# Side-chain replacements in an antibody against a STAS domain protein

The target is a STAS domain-containing protein from Promicromonosporaceae.

Target sequence: MTGAAPRPCERETGMRQRGDVHVEQGGALWVMEGEIDNAVRERREAQLRDAAAGRRITVDLTRVTFMDSGGLRLLYHAAEHSPEPPVLRGVPHHVAERLDVAGATTMFVVVPRESSQG

Starting antibody Fv, with heavy chain (HC) and light chain (LC) each numbered sequentially: VH: EVQLVESGGGVVQPGRSLRLSCAASGFTYNIYHDHWVRQAPGKGLEWVAVILFFTGDEYYADSVKGRFTISRDNSKSTLYLQMNNLRAEDTAVYYCARQPRRLANQPEPSSNYLHYWGQGTLVTVSS VL: QSVLTQPPSVSAAPGQKVTISCSGSSSEFDKYYLSWYQQLPGTAPKLLIYDNNKRPSGIPDRFSGSKSGTSATLGITGLQTGDEADYYCGTYDHGANQFVFGGGTKLTVL

Backbone model:
């Protein structure tokens, strides 16, 4: 019996999830999921920096459950190496707040997550 | 009024070190990539280094890699260039310059220019 | 190393028009926004044109810029003796995160 949750938002809001970033569309789409922390940054930073260089970037944050300063640094690579403001989709409230505190929000086109996590 | 002021230039012998400073004042918005640009006597402008605002990533011209280090102290609004193992060909006027950041909500979406410049500080490397 | 090529000098009489070219050999030149800098004798460079054709506040409209294909042009009309300076084109290469200048053009007003 798998026990895999058919309702991932409830189970994932109560559970830590190993994070990763999947790069799609030739580097232009970054799909982030789980806990985006310094371990993810260490694994993906060089790849994502190179992917952002000279390319318009969209980051899908819909499945992100946690992001700390290591995760924010990956978003900063999109903003600072891309020729245009990156689009952030499905942004969780806590990520939006961290961007505001850092003074970085205006470097992105932010599309917030639906407000149920608010 | 916004202002960039370089200091720390002087005459040094080859192989020695020198640290340049660039003090920024009057800026109400401080998100910039900060650059050093140099100009040897009678020559054109040569880009030297940049430090990116959020990532802090540093990029260098090939001619200075491994010898020069760019850094920034945001609490003092000061940009630095540490120059080690100086050579005669490093003799130049050194300028700091600020590149505006591309912002999603600004009417100027491009950031491919050096908007503000300091007056320059002269470094002479001679024996 | 410069990837932007400018003529080393141009000249024209007061009141006339002059153009200064800036060409790139890279296929990525079309993606770049060009800027132009004026350096009067003994002074720091000053931004003259940004985003190919836009003027910052305080720059008179007799200075103009354009970019097409692999070439960009700075135009100066109504030349004045005070326009005698070195002119540089430049751009930021987002792929390499480096700024690049042209070799510069000395304008002489005769």
């Amino acid at each position: 019996m798998t026990g895999a949750a058919p309702r991932p938002c409830e189970r994932e809001t109560g559970m830590r999830q190993r994070g990763d970033v999947h790069v799609e569309q030739g580097g232009a789409l970054w799909v982030m999921e789980g806990e985006i922390d310094n371990a993810v940054r260490e694994r993906r930073e060089a790849q994502l920096r190179d992917a952002a260089a000279g390319r318009r970037i969209t980051v899908d944050l819909t499945r992100v459950t946690f992001m700390d300063s290591g995760g924010l640094r990956l978003l900063y690579h999109a903003a600072e190496h891309s020729p245009e403001p990156p689009v952030l989709r499905g942004v969780p409230h806590h990520v939006a707040e961290r961007l505001d505190v850092a003074g970085a929000t205006t470097m992105f086109v932010v599309v917030p997550r639906e407000s149920s996590q608010g | 009024e916004v202002q960039l002021v370089e200091s720390g230039g002087g005459v040094v012998q080859p192989g020695r070190s020198l640290r340049l400073s660039c003090a920024a004042s009057g800026f109400t918005y401080n998100i910039y990539h900060d650059h050093w640009v140099r100009q040897a006597p009678g020559k054109g402008l040569e880009w030297v280094a940049v430090i990116l605002f959020f990532t802090g990533d540093e990029y260098y011209a090939d001619s200075v890699k491994g010898r020069f280090t760019i850094s920034r102290d945001n609490s003092k609004s000061t940009l630095y260039l540490q120059m080690n193992n100086l050579r005669a060909e490093d003799t130049a006027v050194y300028y700091c310059a600020r590149q505006p950041r591309r912002l999603a909500n600004q009417p100027e979406p491009s950031s491919n220019y050096l908007h503000y410049w300091g007056q320059g500080t002269l470094v002479t490397v001679s024996s | 190393q410069s990837v932007l090529t400018q003529p080393p000098s141009v000249s024209a009489a007061p009141g006339q028009k002059v153009t200064i070219s800036c060409s790139g050999s890279s296929s990525e030149f079309d993606k770049y926004y060009l800027s132009w800098y004026q350096q009067l004798p003994g002074t720091a460079p000053k931004l003259l044109i940004y985003d190919n054709n836009k003027r910052p506040s305080g720059i008179p409209d007799r200075f103009s810029g354009s970019k097409s294909g692999t070439s960009a042009t700075l135009g100066i009309t109504g030349l004045q003796t005070g326009d005698e300076a070195d002119y540089y084109c430049g751009t930021y290469d987002h792929g390499a995160n480096q700024f690049v200048f042209g070799g510069g053009t000395k304008l002489t007003v005769l």

However plausible they look, the structures and binding effects here are all computed, not measured.

## 1. HC F54N + LC N97R

This variant ranks far lower than the starting design and has no reliable bound position. HC Phe54 had rested against target Tyr76, Glu80, Gly103, Ala104 and Met107, while LC Asn97 only grazed the target. A small polar asparagine probably suits that largely nonpolar patch poorly, but the new arginine could share the blame.

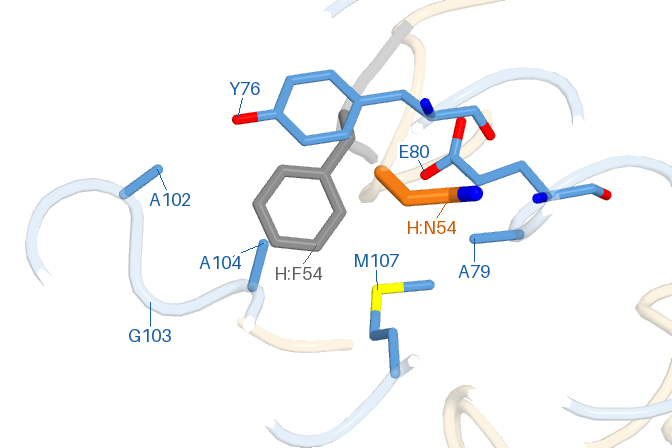
HC F54N, overlaid on the earlier design's pose, with the old side chain gray, the new one orange, and target Tyr76, Ala79, Glu80, Ala102, Gly103, Ala104 and Met107 blue. In every panel, a dashed line is a polar contact in that particular model; a bond that most other predictions lack is treated as absent in the text.

## 2. HC F53A

The calculation disfavors HC F53A. The backbone hydrogen bond from HC Phe53 to target Glu80 disappears, and neighboring HC Phe54 stops packing against that glutamate. Alanine has the same backbone atoms, so the ring may act indirectly by supporting the loop.

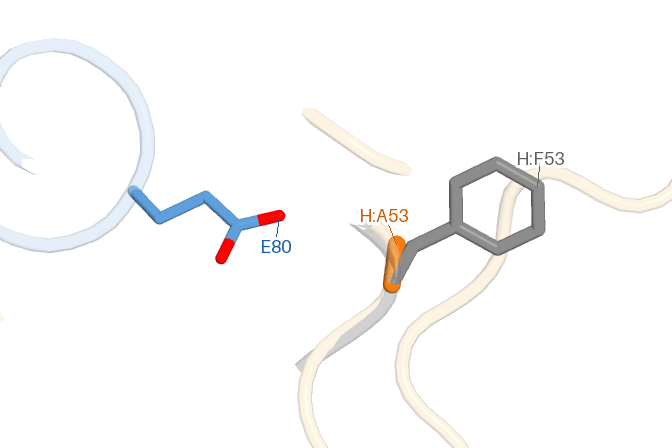
HC F53A beside target Glu80.

## 3. HC D57E + HC R102K

Together, these replacements are predicted to boost binding, and both are carried forward. In CDR-H2, HC Asp57 had formed salt bridges with target Arg49 and Arg73. The longer glutamate gives those up, keeps a hydrogen bond to target His81, and gains packing and a hydrogen bond with target His77, although it lies near the like charge of target Glu80.

In CDR-H3, HC Lys102 trades arginine's hydrogen bonds to the backbone of target Ser82 and Pro83 for a salt bridge with target Glu84. A few contacts elsewhere are lost. Both replacements preserve charge while changing partners, and either could account for the gain.

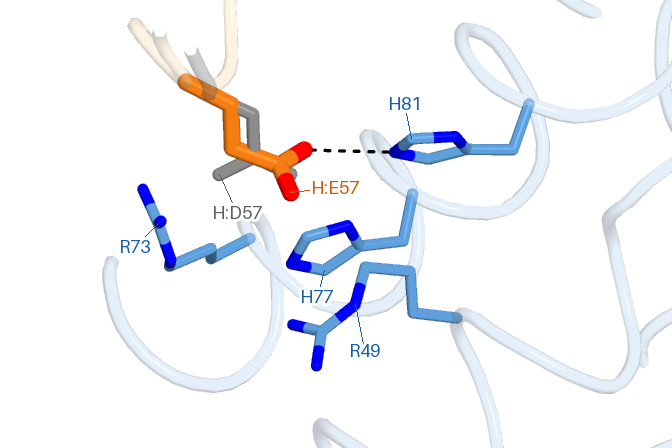
HC D57E with target Arg49, Arg73, His77 and His81.

## 4. HC T55W

HC T55W ranks far below the best design so far. The threonine, in CDR-H2, had fitted against target Tyr76 and His77, hydrogen-bonded to target Glu80, and used its backbone to bond with target Arg73 and Glu80. No convincing complex emerges with tryptophan, which is probably too bulky to sit so close to the helix.

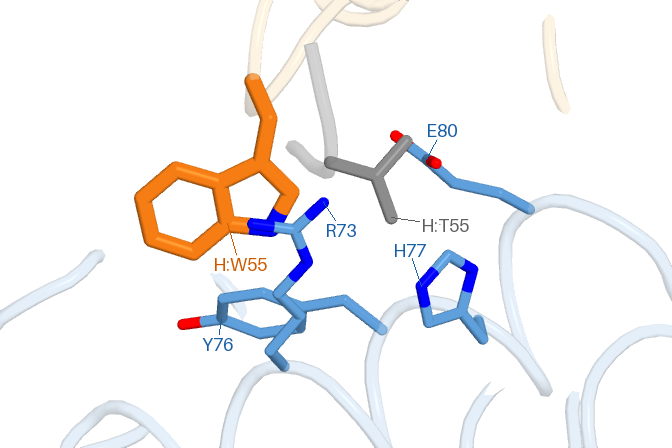
HC T55W with target Arg73, Tyr76, His77 and Glu80.

## 5. HC L103V + HC A104D

This CDR-H3 pair is predicted to diminish binding. HC Leu103 had only brushed the target, but HC Ala104 lay against target Pro85, Phe108 and Val109 and shared a backbone hydrogen bond with target Thr106. Neither new residue holds a lasting contact, and HC Lys102 leaves target Pro85. Putting a charge against a nonpolar surface is the likelier cause, though the two changes are not separated.

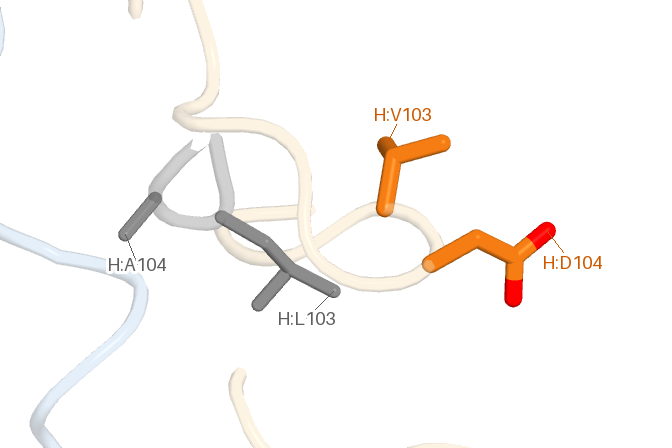
HC A104D and HC L103V, with the old binder overlaid on the new pose and no target residue near enough to draw.

## 6. HC H33I + HC A104G

The variant with these two replacements ranks lower. In CDR-H1, isoleucine loses the contact that HC His33 made with target Glu80. HC Gly104 keeps the backbone bond to target Thr106 but, lacking a methyl group, no longer packs against target Pro85, Phe108 and Val109. Either loss could matter.

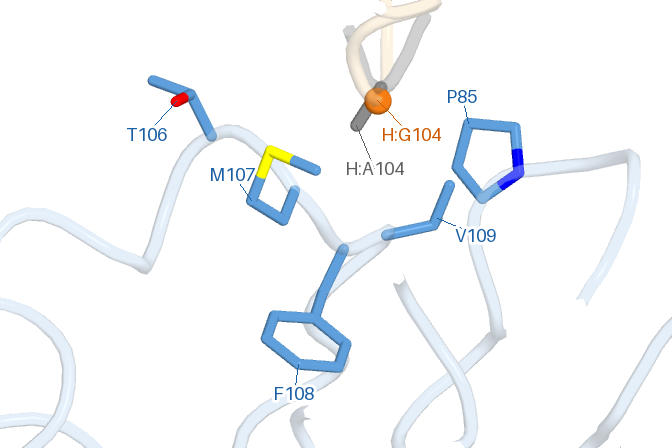
HC A104G with target Pro85, Thr106, Met107, Phe108 and Val109.

## 7. HC T55E

HC T55E is strongly disfavored by the calculation, which finds no dependable way to place the antibody. Threonine's hydrogen-bond partner, target Glu80, would now face another negative charge. Repulsion is plausible, but the tryptophan result suggests that size matters here too.

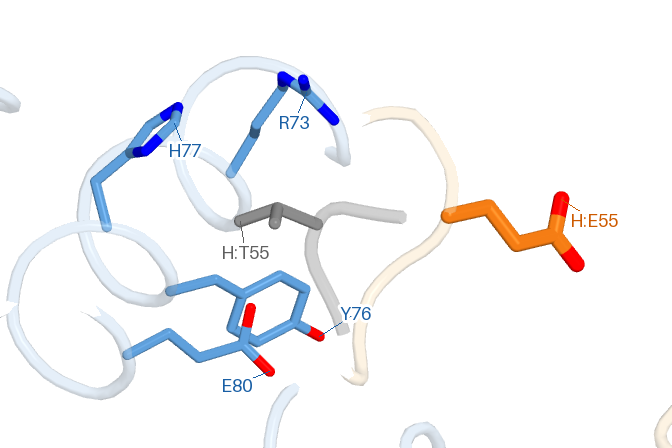
HC T55E, overlaid on the earlier design's pose, with target Arg73, Tyr76, His77 and Glu80.

## 8. HC F54L + HC R101V

Predicted binding diminishes with this pair. HC Leu54 still touches target Tyr76, Glu80 and Met107 but misses target Gly103 and Ala104, which the ring reached. In CDR-H3, HC Val101 stays against target Met107 but cannot make arginine's hydrogen bond to the backbone of target Ala79. A new contact between HC Leu103 and target Met107 apparently does not compensate, and the cost cannot be assigned to one replacement.

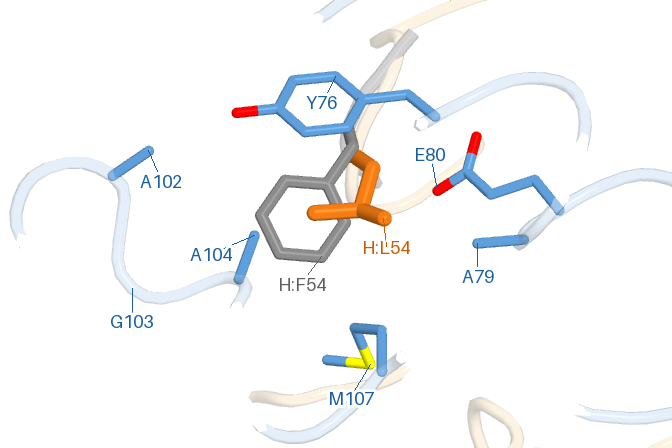
HC F54L with target Tyr76, Ala79, Glu80, Ala102, Gly103, Ala104 and Met107.

## 9. LC H94Y

LC H94Y ranks higher and joins the best design so far. The histidine, in CDR-L3, had merely skimmed the target. Tyrosine settles against target Gly54, His81, Ser82 and Pro83, suggesting that its larger ring spans a gap to the helix end and adjoining loops. The gain comes despite HC Phe54 losing touch with target Gly103.

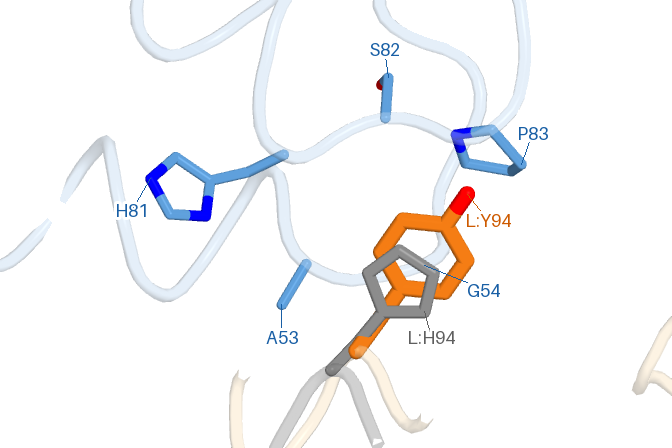
LC H94Y with target Ala53, Gly54, His81, Ser82 and Pro83.

## 10. HC L52G + LC Y94D

The calculation heavily disfavors this variant and yields no trustworthy complex. HC Leu52, in CDR-H2, had leaned on target Glu80, while LC Tyr94 covered target Gly54 and His81 through Pro83. Glycine and a short, charged aspartate would presumably strip packing from both sites, though their separate effects are unknown.

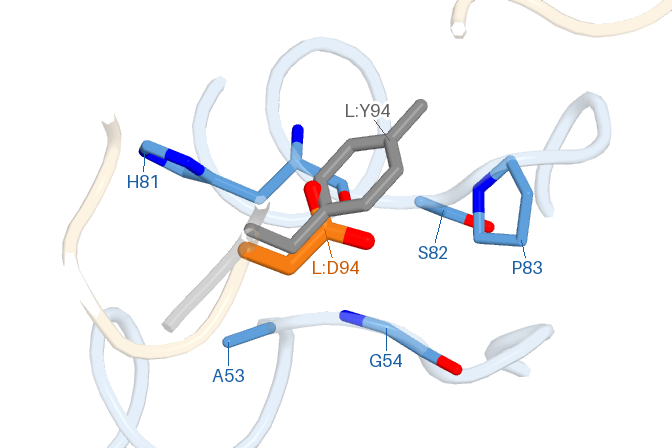
LC Y94D with target Ala53, Gly54, His81, Ser82 and Pro83.

## 11. HC L52F

HC L52F is favored by the calculation and is kept. Leucine had packed only against target Glu80, whereas phenylalanine also reaches target His81. Elsewhere, HC His33 gains a hydrogen bond to target Glu80, HC Arg101 gains one to the backbone of target Ser82, and HC Phe54 recovers target Gly103. The broader side chain seems to help seat all three HC loops.

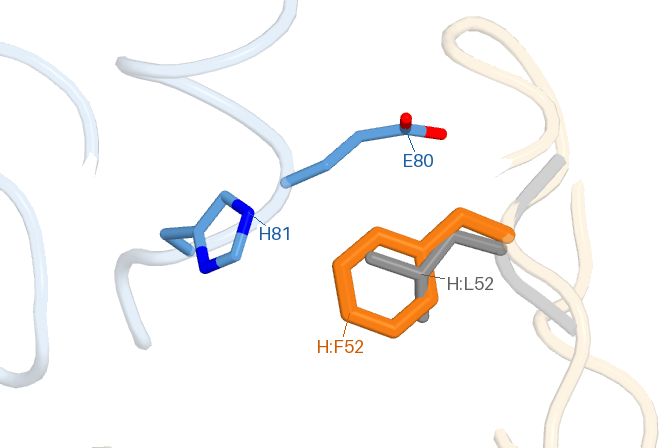
HC L52F with target Glu80 and His81.

## 12. LC Y94T

With LC Y94T, the design ranks lower. Tyrosine had covered target Ala53, Gly54, His81, Ser82 and Pro83, but threonine only just reaches the first two. HC Arg101 also loses its bond to target Ser82, and HC Glu57 sits near the negative charge of target Glu80. As with histidine, the smaller side chain appears to lack reach.

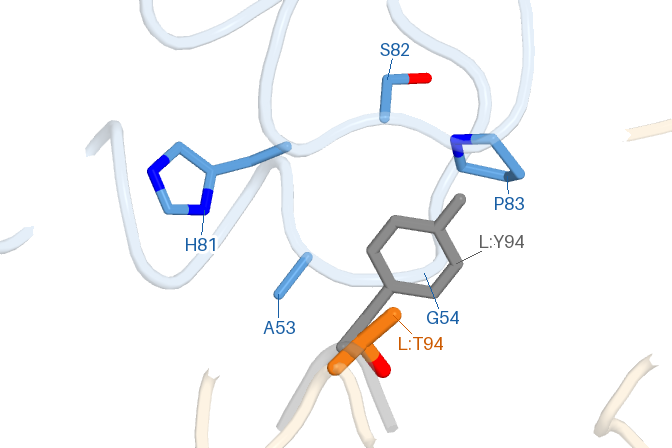
LC Y94T with target Ala53, Gly54, His81, Ser82 and Pro83.

## 13. HC R101Y

HC R101Y is predicted to diminish binding. Arginine had hydrogen-bonded to the backbone of target Ala79, Glu80 and Ser82. Tyrosine keeps contact with target Met107 but bonds only to target Glu80, and HC His33 loses its own bond to that residue. The end of a helix exposes backbone carbonyls, which arginine's several donors probably serve better than a single hydroxyl can.

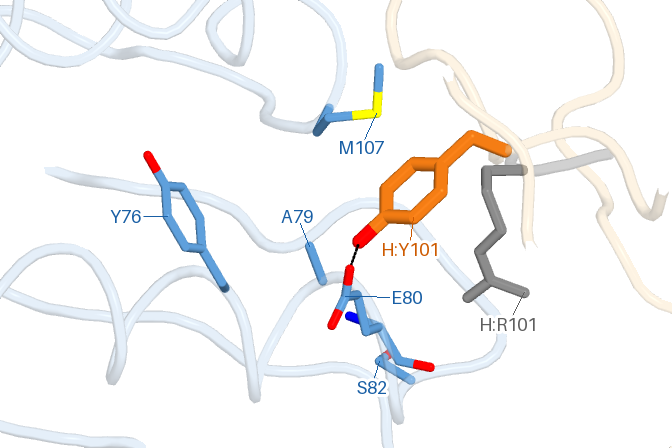
HC R101Y with target Tyr76, Ala79, Glu80, Ser82 and Met107.

## 14. HC F53A

Made now in the best design so far, HC F53A again ranks lower. This time the backbone bond to target Glu80 survives, while HC Arg101 loses contact with target Met107. The position's own contacts therefore do not explain the drop, but a role in shaping the binding loops would fit both alanine variants.

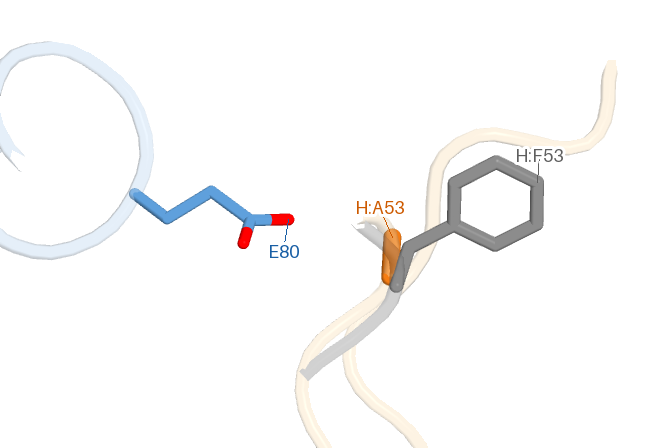
HC F53A next to target Glu80.

## 15. HC F52N

HC F52N is predicted to diminish binding sharply, leaving no well-defined complex. Asparagine removes the ring that lay against target Glu80 and His81. Together with the leucine and glycine variants, this suggests a need for nonpolar bulk here.

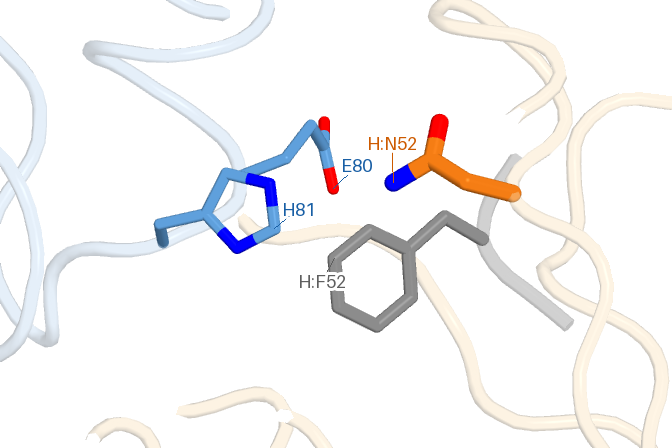
HC F52N with target Glu80 and His81.

## What the target wants from a binder

The best design overall is variant 11, carrying HC L52F + HC D57E + HC R102K + LC H94Y. It ranks far higher than the start, and its interface is predicted with confidence.

Final sequence: VH: EVQLVESGGGVVQPGRSLRLSCAASGFTYNIYHDHWVRQAPGKGLEWVAVIFFFTGEEYYADSVKGRFTISRDNSKSTLYLQMNNLRAEDTAVYYCARQPRKLANQPEPSSNYLHYWGQGTLVTVSS VL: QSVLTQPPSVSAAPGQKVTISCSGSSSEFDKYYLSWYQQLPGTAPKLLIYDNNKRPSGIPDRFSGSKSGTSATLGITGLQTGDEADYYCGTYDYGANQFVFGGGTKLTVL

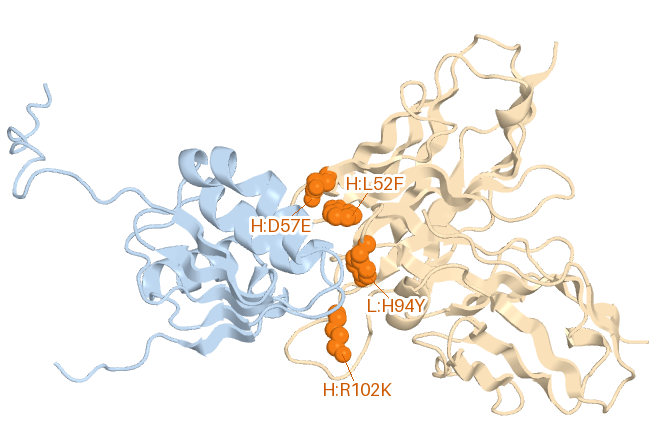
The whole final complex, with the target pale blue, the binder pale orange, and side chains that differ from the start as orange spheres.

The predictions favor a binder that surrounds target Glu80 and His81, mainly through CDR-H2. That loop does best with phenylalanines at HC 52 and HC 53, the latter perhaps as a support, and a compact, hydrogen-bonding threonine at HC 55. Arginine is favored at HC 101 to meet the backbone at the helix end, as is a large aromatic at LC 94 to reach the neighboring target loops.

Other predicted preferences rest on paired replacements and are less certain. They point to phenylalanine at HC 54 and alanine at HC 104 for the nonpolar patches, histidine at HC 33, and glutamate at HC 57 combined with lysine at HC 102.

The calculations argue against bulk or negative charge at HC 55, small or polar residues at HC 52, and shrinking HC 53 or LC 94. More tentatively, they disfavor polar or charged side chains at HC 54 and HC 104.